# Design review: an antibody Fv against a heme-binding protein

The starting design was an antibody Fv seated on helices and neighbouring loops of a heme-binding protein, mainly through its heavy chain. All structures and binding effects described here were computed rather than measured.

Target sequence: MKYSDRLNLADARRVARAAEEEALRHGWPMVIAVVDSGAHLVLQQRLDGAQLGSHDVARQKAETAVRFRRPTRVFEEAVTQGGLHLRLLGMTNLVPLDGGIPLIRDGAVVGAIGVSGMRSDQDAQVAQAGADALPATESPTGL

Starting design: VH: QVQLVQSGAEVKKPGASVKVSCKAFGYTFTNNFMHWVRQAPGQGLEWVGWIYPDFGSTNYAQKFQGRVTMTRDTSISTAYMELSRLRSDDTAVYYCAREARRPRRPDIWGQGTMVTVSS VL: DIQMTQSPSSVSASVGDRVTIACRASESIYDNLNWYQQRPGKAPQLLIYAASNLESGVPSRFSGSGSGTDFTLTINSLQPEDFATYYCQQQLKYPLTFGGGTKLEIK

In silico complex, binder last:
């Protein structure tokens, strides 16, 4: 799978809004982060009541998802199996926690969303709601 | 419409291997995790593992570790489960099941593939 | 591994009856519980997800309740097509695990 640099702020806002709406529907206080294909932060929102530790974790989940081009669930479940997979706990560029999902357009990774604040399965549900809202074509800019 | 169509029944001898296929229709195959679940005759359901078709990452139940291999061919939207060193207690119907994304749940099941292991 | 215990293992009931099936998890799974119906010779069909949510296309006479460790599937006004085996399944931790099943027989 290839990377593409075609994620703009308007796209990130649509992704983040859909994730926020899902979190609010369940009353889950969370942090939502959207990064571009270079793993650079485009947008981060902390919902009221979210624990402060979730600020960095949400961003790190997004960075992991885009850097490895796969949902961070894969790493969480690998660690749960134990054995040689436990080496993942020593990596400083990877967070092995579910809740990070690549944003994909036209078969290319354009960025990722990361969510933190609740259990990792709930984080992933909110992240998926955001990822599903990515427009099929790059949104127009206001510029 | 969304559906999963599996390969036909297999009869194998102990020690052989079997490879079951599961072809996906009506959705983007790489968007969803795929589970494999088996059911021995007259028994309950047992999870074998999952595959993430986009990257090919897998997670196997410990009981099958070392004997099961899950693969896919994304060009024909098909998942595979291969079980080696078969024994009589591997006789079962093997199902593939798509995992819906929101929320995660095995929502669409294949029709099942009967694998019979006998001498 | 999370053990899932269903009770009863079988039940006989008449059309129009209200039937309940219990499922217990060996540790809290919050609301991460699915219910399936399996008719003889057929694949399982998802009925209920996240303990209480009805899957699209499933009749409203089916409902699920519970959280934590104790869960219930209820069928109100039992119909002849409800003759099947019912399974609960936890979706919190791998390996995914299923209850032993409850066979529903129509008198």
């Amino acid at each position: 799978m290839k990377y593409s640099d075609r994620l703009n702020l308007a796209d990130a806002r649509r992704v983040a809004r859909a994730a926020e709406e899902e979190a609010l529907r369940h009353g889950w206080p969370m942090v939502i982060a959207v990064v571009d294909s270079g793993a650079h932060l485009v947008l981060q929102q902390r919902l009221d009541g979210a624990q402060l530790g979730s600020h960095d974790v949400a961003r790190q989940k997004a960075e992991t998802a885009v850097r490895f081009r796969r949902p961070t669930r894969v790493f969480e479940e690998a660690v749960t199996q134990g054995g040689l997979h436990l080496r993942l706990l020593g990596m400083t560029n990877l967070v092995p926690l579910d809740g990070g999902i690549p944003l994909i357009r036209d078969g290319a990774v354009v960025g990722a969303i990361g969510v933190s604040g609740m259990r990792s399965d709930q984080d992933a549900q909110v992240a998926q709601a955001g990822a599903d809202a990515l427009p099929a074509t790059e949104s127009p800019t206001g510029l | 419409q969304v559906q999963l169509v599996q390969s036909g029944a297999e009869v194998k001898k102990p020690g052989a291997s079997v490879k079951v296929s599961c072809k996906a229709f009506g959705y983007t195959f790489t968007n969803n995790f795929m589970h494999w679940v088996r059911q021995a005759p007259g028994q309950g359901l047992e999870w074998v593992g999952w595959i993430y078709p986009d990257f090919g990452s897998t997670n196997y139940a410990q009981k099958f570790q070392g004997r099961v291999t899950m693969t896919r061919d994304t060009s024909i939207s098909t998942a595979y489960m291969e079980l080696s060193r078969l024994r009589s207690d591997d006789t079962a119907v093997y199902y593939c099941a798509r995992e819906a994304r929101r929320p995660r749940r095995p929502d669409i099941w294949g029709q099942g593939t009967m694998v019979t292991v006998s001498s | 591994d999370i053990q899932m215990t269903q009770s009863p293992s079988s039940v006989s009931a008449s059309v129009g009856d209200r039937v309940t099936i219990a499922c217990r998890a060996s540790e809290s799974i919050y609301d991460n519980l699915n219910w399936y119906q399996q008719r003889p010779g057929k694949a399982p069909q998802l009925l209920i997800y996240a303990a209480s949510n009805l899957e699209s296309g499933v009749p409203s006479r089916f409902s699920g309740s519970g959280s934590g460790t104790d869960f219930t599937l209820t069928i109100n006004s039992l119909q002849p097509e409800d003759f099947a085996t019912y399974y609960c399944q936890q979706q919190l931790k791998y390996p995914l695990t299923f209850g032993g099943g409850t066979k529903l027989e129509i008198k």

Numbering is sequential along each chain. Binder residues are marked heavy or light, and all others belong to the target.

Heavy Phe33, Trp50, Tyr52 and Phe55 formed an aromatic surface over the target's Arg70, Pro71, Arg73, Val74 and Glu77. CDR-H3 supplied salt bridges: heavy Glu99 to Arg73, heavy Arg104 to Asp98, and heavy Arg101 and Arg102 to Asp132. Light Tyr30 rested on Arg119, while light Tyr94 hydrogen-bonded to Arg73 and lay against Glu77.

## Round 1: heavy R104P

Heavy R104P was predicted to hurt binding badly. This CDR-H3 arginine had paired with Asp98 and lain against Arg73 despite their shared charge. With proline, no reliable pose emerged, perhaps because it removed the salt bridge and constrained the loop.

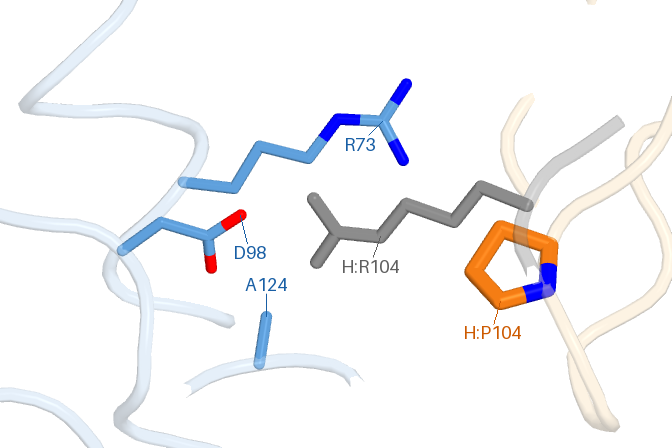
Heavy R104P near target Arg73 and Asp98, with the old side chain gray, the new one orange and target residues blue. Each close-up shows one of several predicted models, with close polar atoms joined by dashes; some don't hold up in repeat predictions, and the text doesn't count them.

## Round 2: heavy D54N

The heavy D54N variant was modelled as better able to bind, and became the working design. In CDR-H2, aspartate had only grazed Met1 and Ile104, whereas asparagine settled against Met1. A neutral amide probably suited these nonpolar neighbours better than a charge.

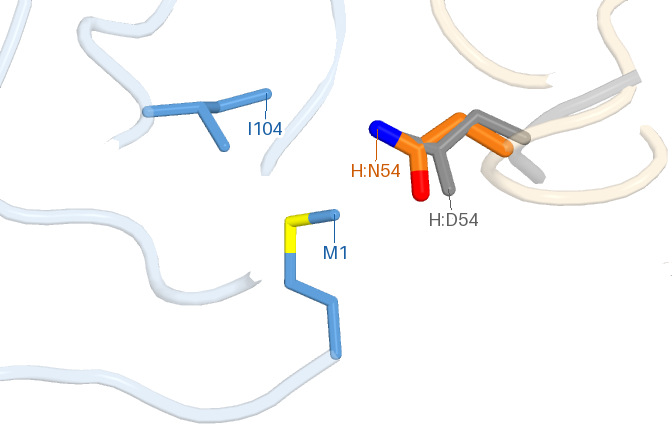
Heavy D54N with target Met1 and Ile104.

## Round 3: heavy Y52W, light Y30A/Y94E

Given heavy Y52W and light Y30A/Y94E, binding was expected to fall far short of the working design's. Heavy Trp52 kept Arg70 and Pro71 and reached Ile104, but light Ala30 nearly lost Arg119. Light Glu94 formed a salt bridge with Arg73 while sitting beside the equally negative Glu77, which heavy Trp50 stopped packing against. Repulsion and lost packing may have outweighed the gains.

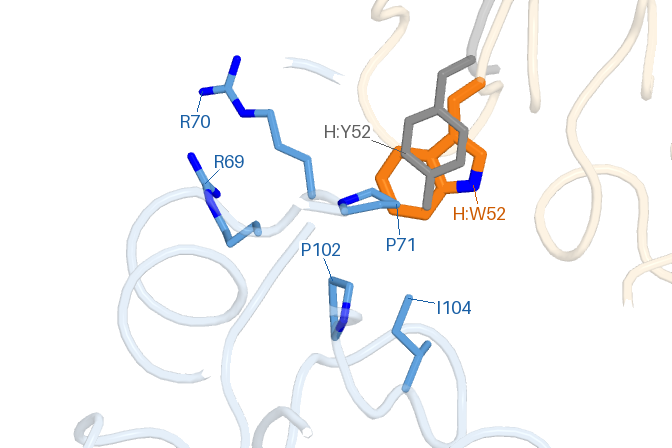
Heavy Y52W with target Arg70, Pro71 and Ile104.

## Round 4: heavy S57L

Heavy S57L was probably indistinguishable from the working design in predicted binding, and was set aside. Leucine kept serine's contact with Val74 and added Arg70. Nearby gains, including hydrogen bonds to Glu77, may have been offset as heavy Phe33 left Pro71 and heavy Tyr52 left Arg70.

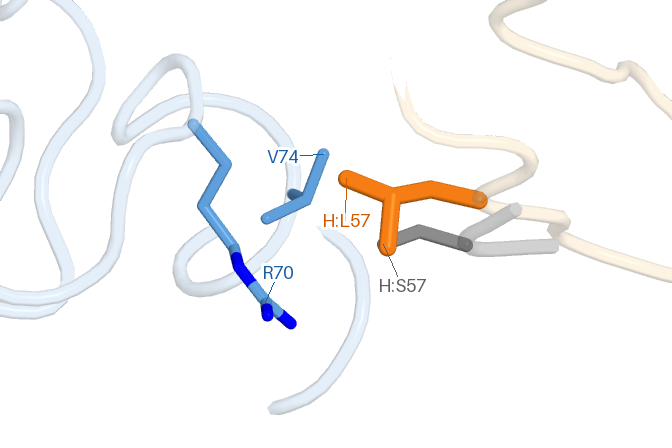
Heavy S57L with target Arg70 and Val74.

## Round 5: heavy N59R/E99R, light Y94R

Upon heavy N59R/E99R and light Y94R, the complex was predicted to form far less readily, and its pose was uncertain. Heavy Asn59 had hydrogen-bonded to Gln81, and the other two residues had engaged Arg73. Turning both of those partners into arginines plausibly replaced attraction with repulsion.

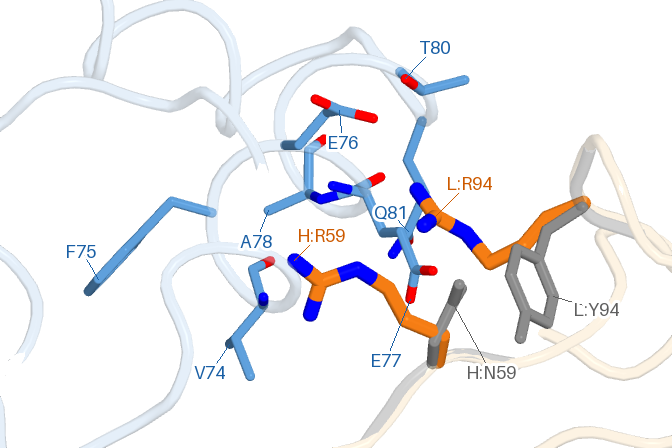
Light Y94R and heavy N59R overlaid on the earlier pose, near target Glu77 and Gln81.

## Round 6: heavy F55W

Heavy F55W sharply weakened computed binding. Tryptophan lay against Arg70 as phenylalanine had, but heavy Trp50 lost Val74 and heavy Tyr52 lost Arg70. The larger ring may have unsettled its CDR-H2 neighbours, despite a new hydrogen bond from heavy Asn59 to Glu77.

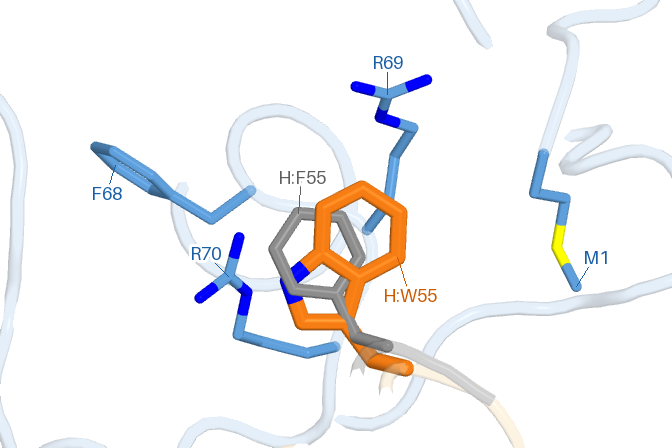
Heavy F55W with target Met1, Arg69 and Arg70.

## Round 7: heavy R104D, light Y30W

The variant with heavy R104D and light Y30W was predicted to be much less able to bind, and could not be placed reliably. Aspartate put a negative charge where arginine had paired with Asp98, a likely source of repulsion. The effect of enlarging the ring beside Arg119 could not be separated out.

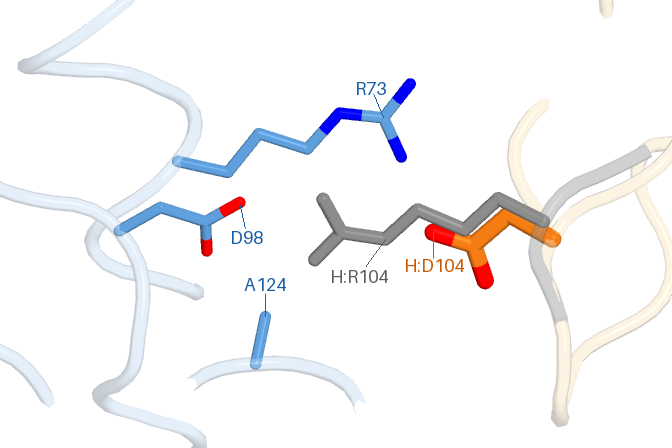
Heavy R104D overlaid on the earlier pose, near target Arg73 and Asp98.

## Round 8: heavy H35D/N59S, light Y94E

With heavy H35D/N59S and light Y94E, expected binding fell well below the working design's, and no dependable pose remained. Heavy His35 had only brushed Arg73, while heavy Asn59 and light Tyr94 had hydrogen-bonded to Gln81 and Arg73, respectively. Acids might seem natural partners for Arg73, but nearby Glu77 may have opposed them.

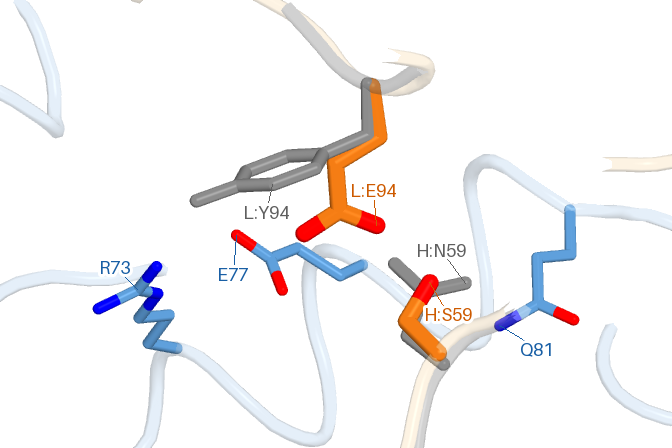
Light Y94E and heavy N59S overlaid on the earlier pose, near target Arg73, Glu77 and Gln81.

## Round 9: heavy N54Y/R104Y, light N32V

Heavy N54Y/R104Y with light N32V gave far looser predicted binding and no trustworthy pose. Heavy Asn54 had rested on Met1, and light Asn32 had skimmed Arg119 and Asp121. Heavy Tyr104 could not replace the salt bridge to Asp98, a plausible cause that this round did not isolate.

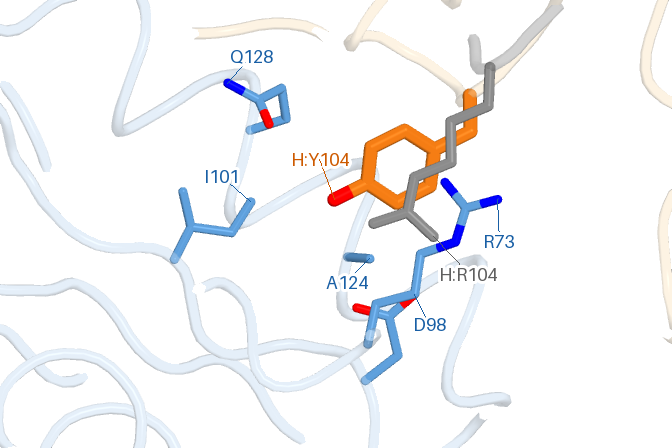
Heavy R104Y with target Arg73, Asp98 and Gln128.

## Round 10: light Y30R/L92K

Upon light Y30R/L92K, the modelled complex formed more readily, and both mutations joined the working design. In CDR-L1, light Arg30 kept tyrosine's packing against Arg119, despite their like charges, and added a salt bridge to Asp121. Light Leu92 had grazed Asp121, whereas lysine made no lasting contact. Heavy Asn59 also gained a hydrogen bond to Glu77. The salt bridge may have helped, though neither mutation was tested alone.

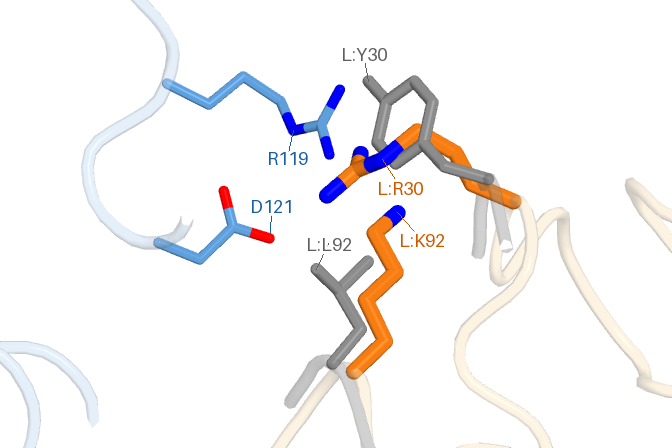
Light Y30R/L92K with target Arg119 and Asp121.

## Round 11: heavy F33W, light K92R

Heavy F33W with light K92R was predicted to harm binding greatly. In CDR-H1, tryptophan retained Pro71 and Arg73 but lost Val74. Light Arg92, like lysine, found no steady partner. Heavy Tyr52 also left Arg70 and light Arg30 lost its bridge to Asp121, suggesting a disturbance across both chains.

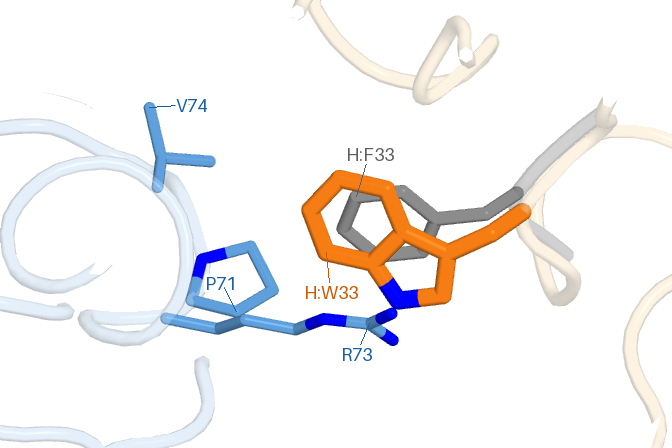
Heavy F33W with target Pro71, Arg73 and Val74.

## Round 12: heavy Y52F/R104H, light Y94F

Heavy Y52F/R104H with light Y94F was computed to leave the Fv far less able to bind, with its pose unresolved. Heavy Tyr52 had covered Arg70 and Pro71, and light Tyr94 had hydrogen-bonded to Arg73. Both lost their hydroxyls, while the shorter, mostly neutral histidine was probably a poor partner for Asp98.

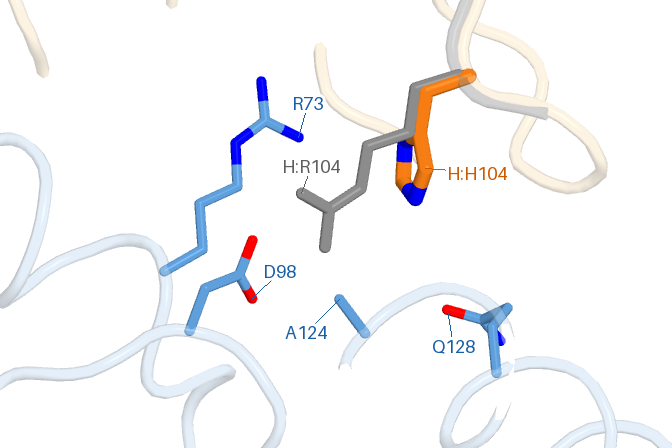
Heavy R104H overlaid on the earlier pose, near target Arg73 and Asp98.

## Round 13: heavy F33W/S57L, light R30Y

Given heavy F33W/S57L and light R30Y, the variant was expected to surpass the working design in binding, and replaced it. The pose shifted. Heavy Trp33 gave up Pro71 but kept Arg73 and Val74, and heavy Leu57 stayed on Val74. The restored light Tyr30 only grazed Arg119, with no bridge to Asp121.

Elsewhere, heavy Tyr52 traded Arg70 for Val74, heavy Asn59 packed against Gln81, and heavy Arg104 reached Asp121. Heavy Trp50 lost Val74 and its hydrogen bond to Glu77. Since heavy S57L had been neutral alone and heavy F33W had featured in a large loss, the benefit probably depended on the combination and its new seating.

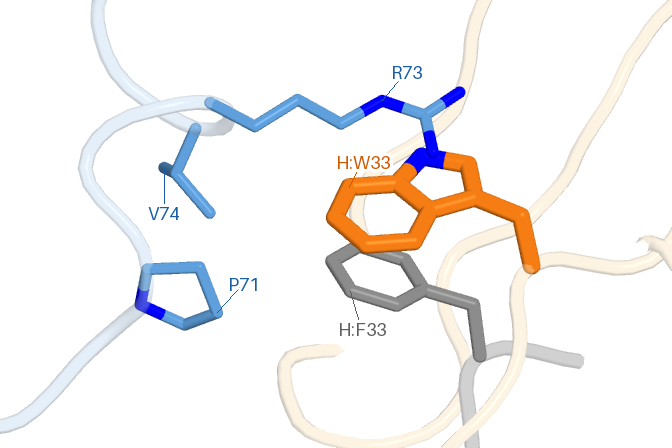
Heavy F33W beside target Pro71, Arg73 and Val74.

## Round 14: heavy W33A

Heavy W33A made predicted binding much looser. Alanine could not maintain the ring's contacts with Arg73 and Val74, and the recently gained packing on Gln81 and Asp121 disappeared too. The ring therefore seemed to support the wider pose.

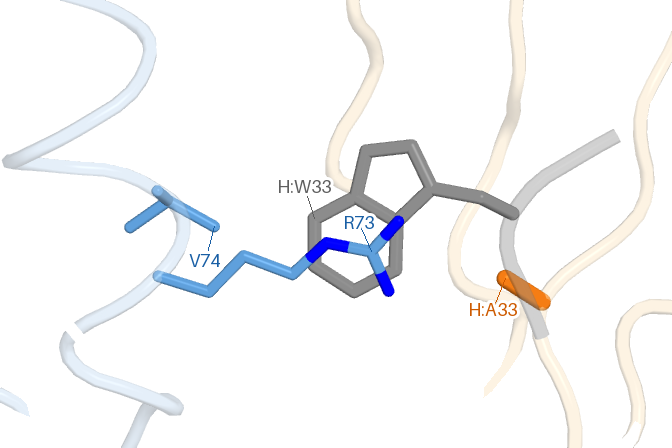
Heavy W33A with target Arg73 and Val74.

## Round 15: heavy T58H/R104H

Upon heavy T58H/R104H, the complex was expected to form much less readily, and no convincing pose emerged. Heavy Thr58 had hydrogen-bonded to Gln81 through its backbone, which histidine could in principle preserve. Losing heavy Arg104's contacts with Arg73, Asp98 and Asp121 seemed the likelier cause, though unproven.

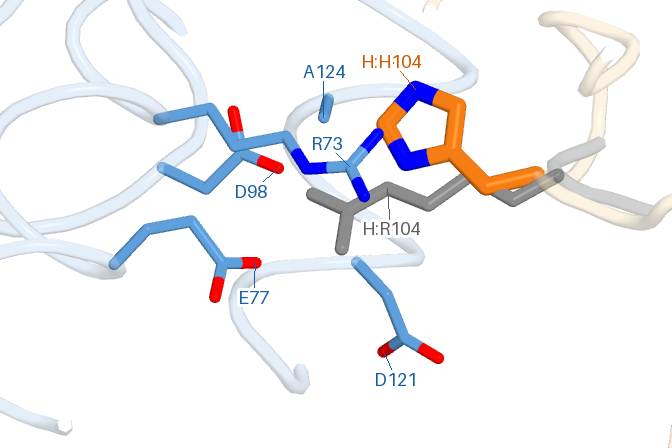
Heavy R104H with target Arg73, Asp98 and Asp121.

## The final design

The best design came from round 13 and was predicted to bind far better than the start. It carried heavy F33W/D54N/S57L and light L92K, and its interface was modelled with confidence.

Final design: VH: QVQLVQSGAEVKKPGASVKVSCKAFGYTFTNNWMHWVRQAPGQGLEWVGWIYPNFGLTNYAQKFQGRVTMTRDTSISTAYMELSRLRSDDTAVYYCAREARRPRRPDIWGQGTMVTVSS VL: DIQMTQSPSSVSASVGDRVTIACRASESIYDNLNWYQQRPGKAPQLLIYAASNLESGVPSRFSGSGSGTDFTLTINSLQPEDFATYYCQQQKKYPLTFGGGTKLEIK

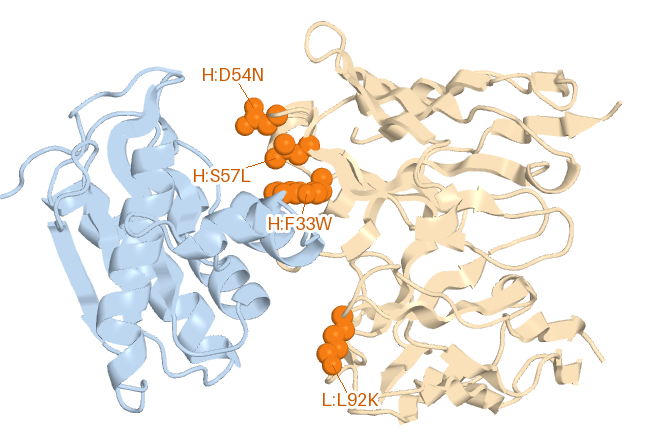
The final complex, with the target pale blue, the binder pale orange and side chains differing from the start as orange spheres.

## What this target wants from a binder

The predictions favored aromatic and aliphatic packing around Arg73 and Val74: a ring at heavy 33, joined in the final pose by heavy Tyr52 and Leu57. Heavy Phe55 covered Arg70, while heavy Trp50 and light Tyr94 met Glu77.

The favored designs also kept complementary charges: heavy Glu99 for Arg73, heavy Arg104 for Asp98, and heavy Arg101 and Arg102, never varied, for Asp132. In the final pose, light Asp31 paired with Arg119. Near Met1, neutral asparagine was preferred to aspartate at heavy 54.

The predictions argued against alanine at heavy 33, tryptophan at heavy 55, and replacing heavy Arg104 or light Tyr94. Every variant altering either of those last two fared far worse, although only heavy R104P was tested alone.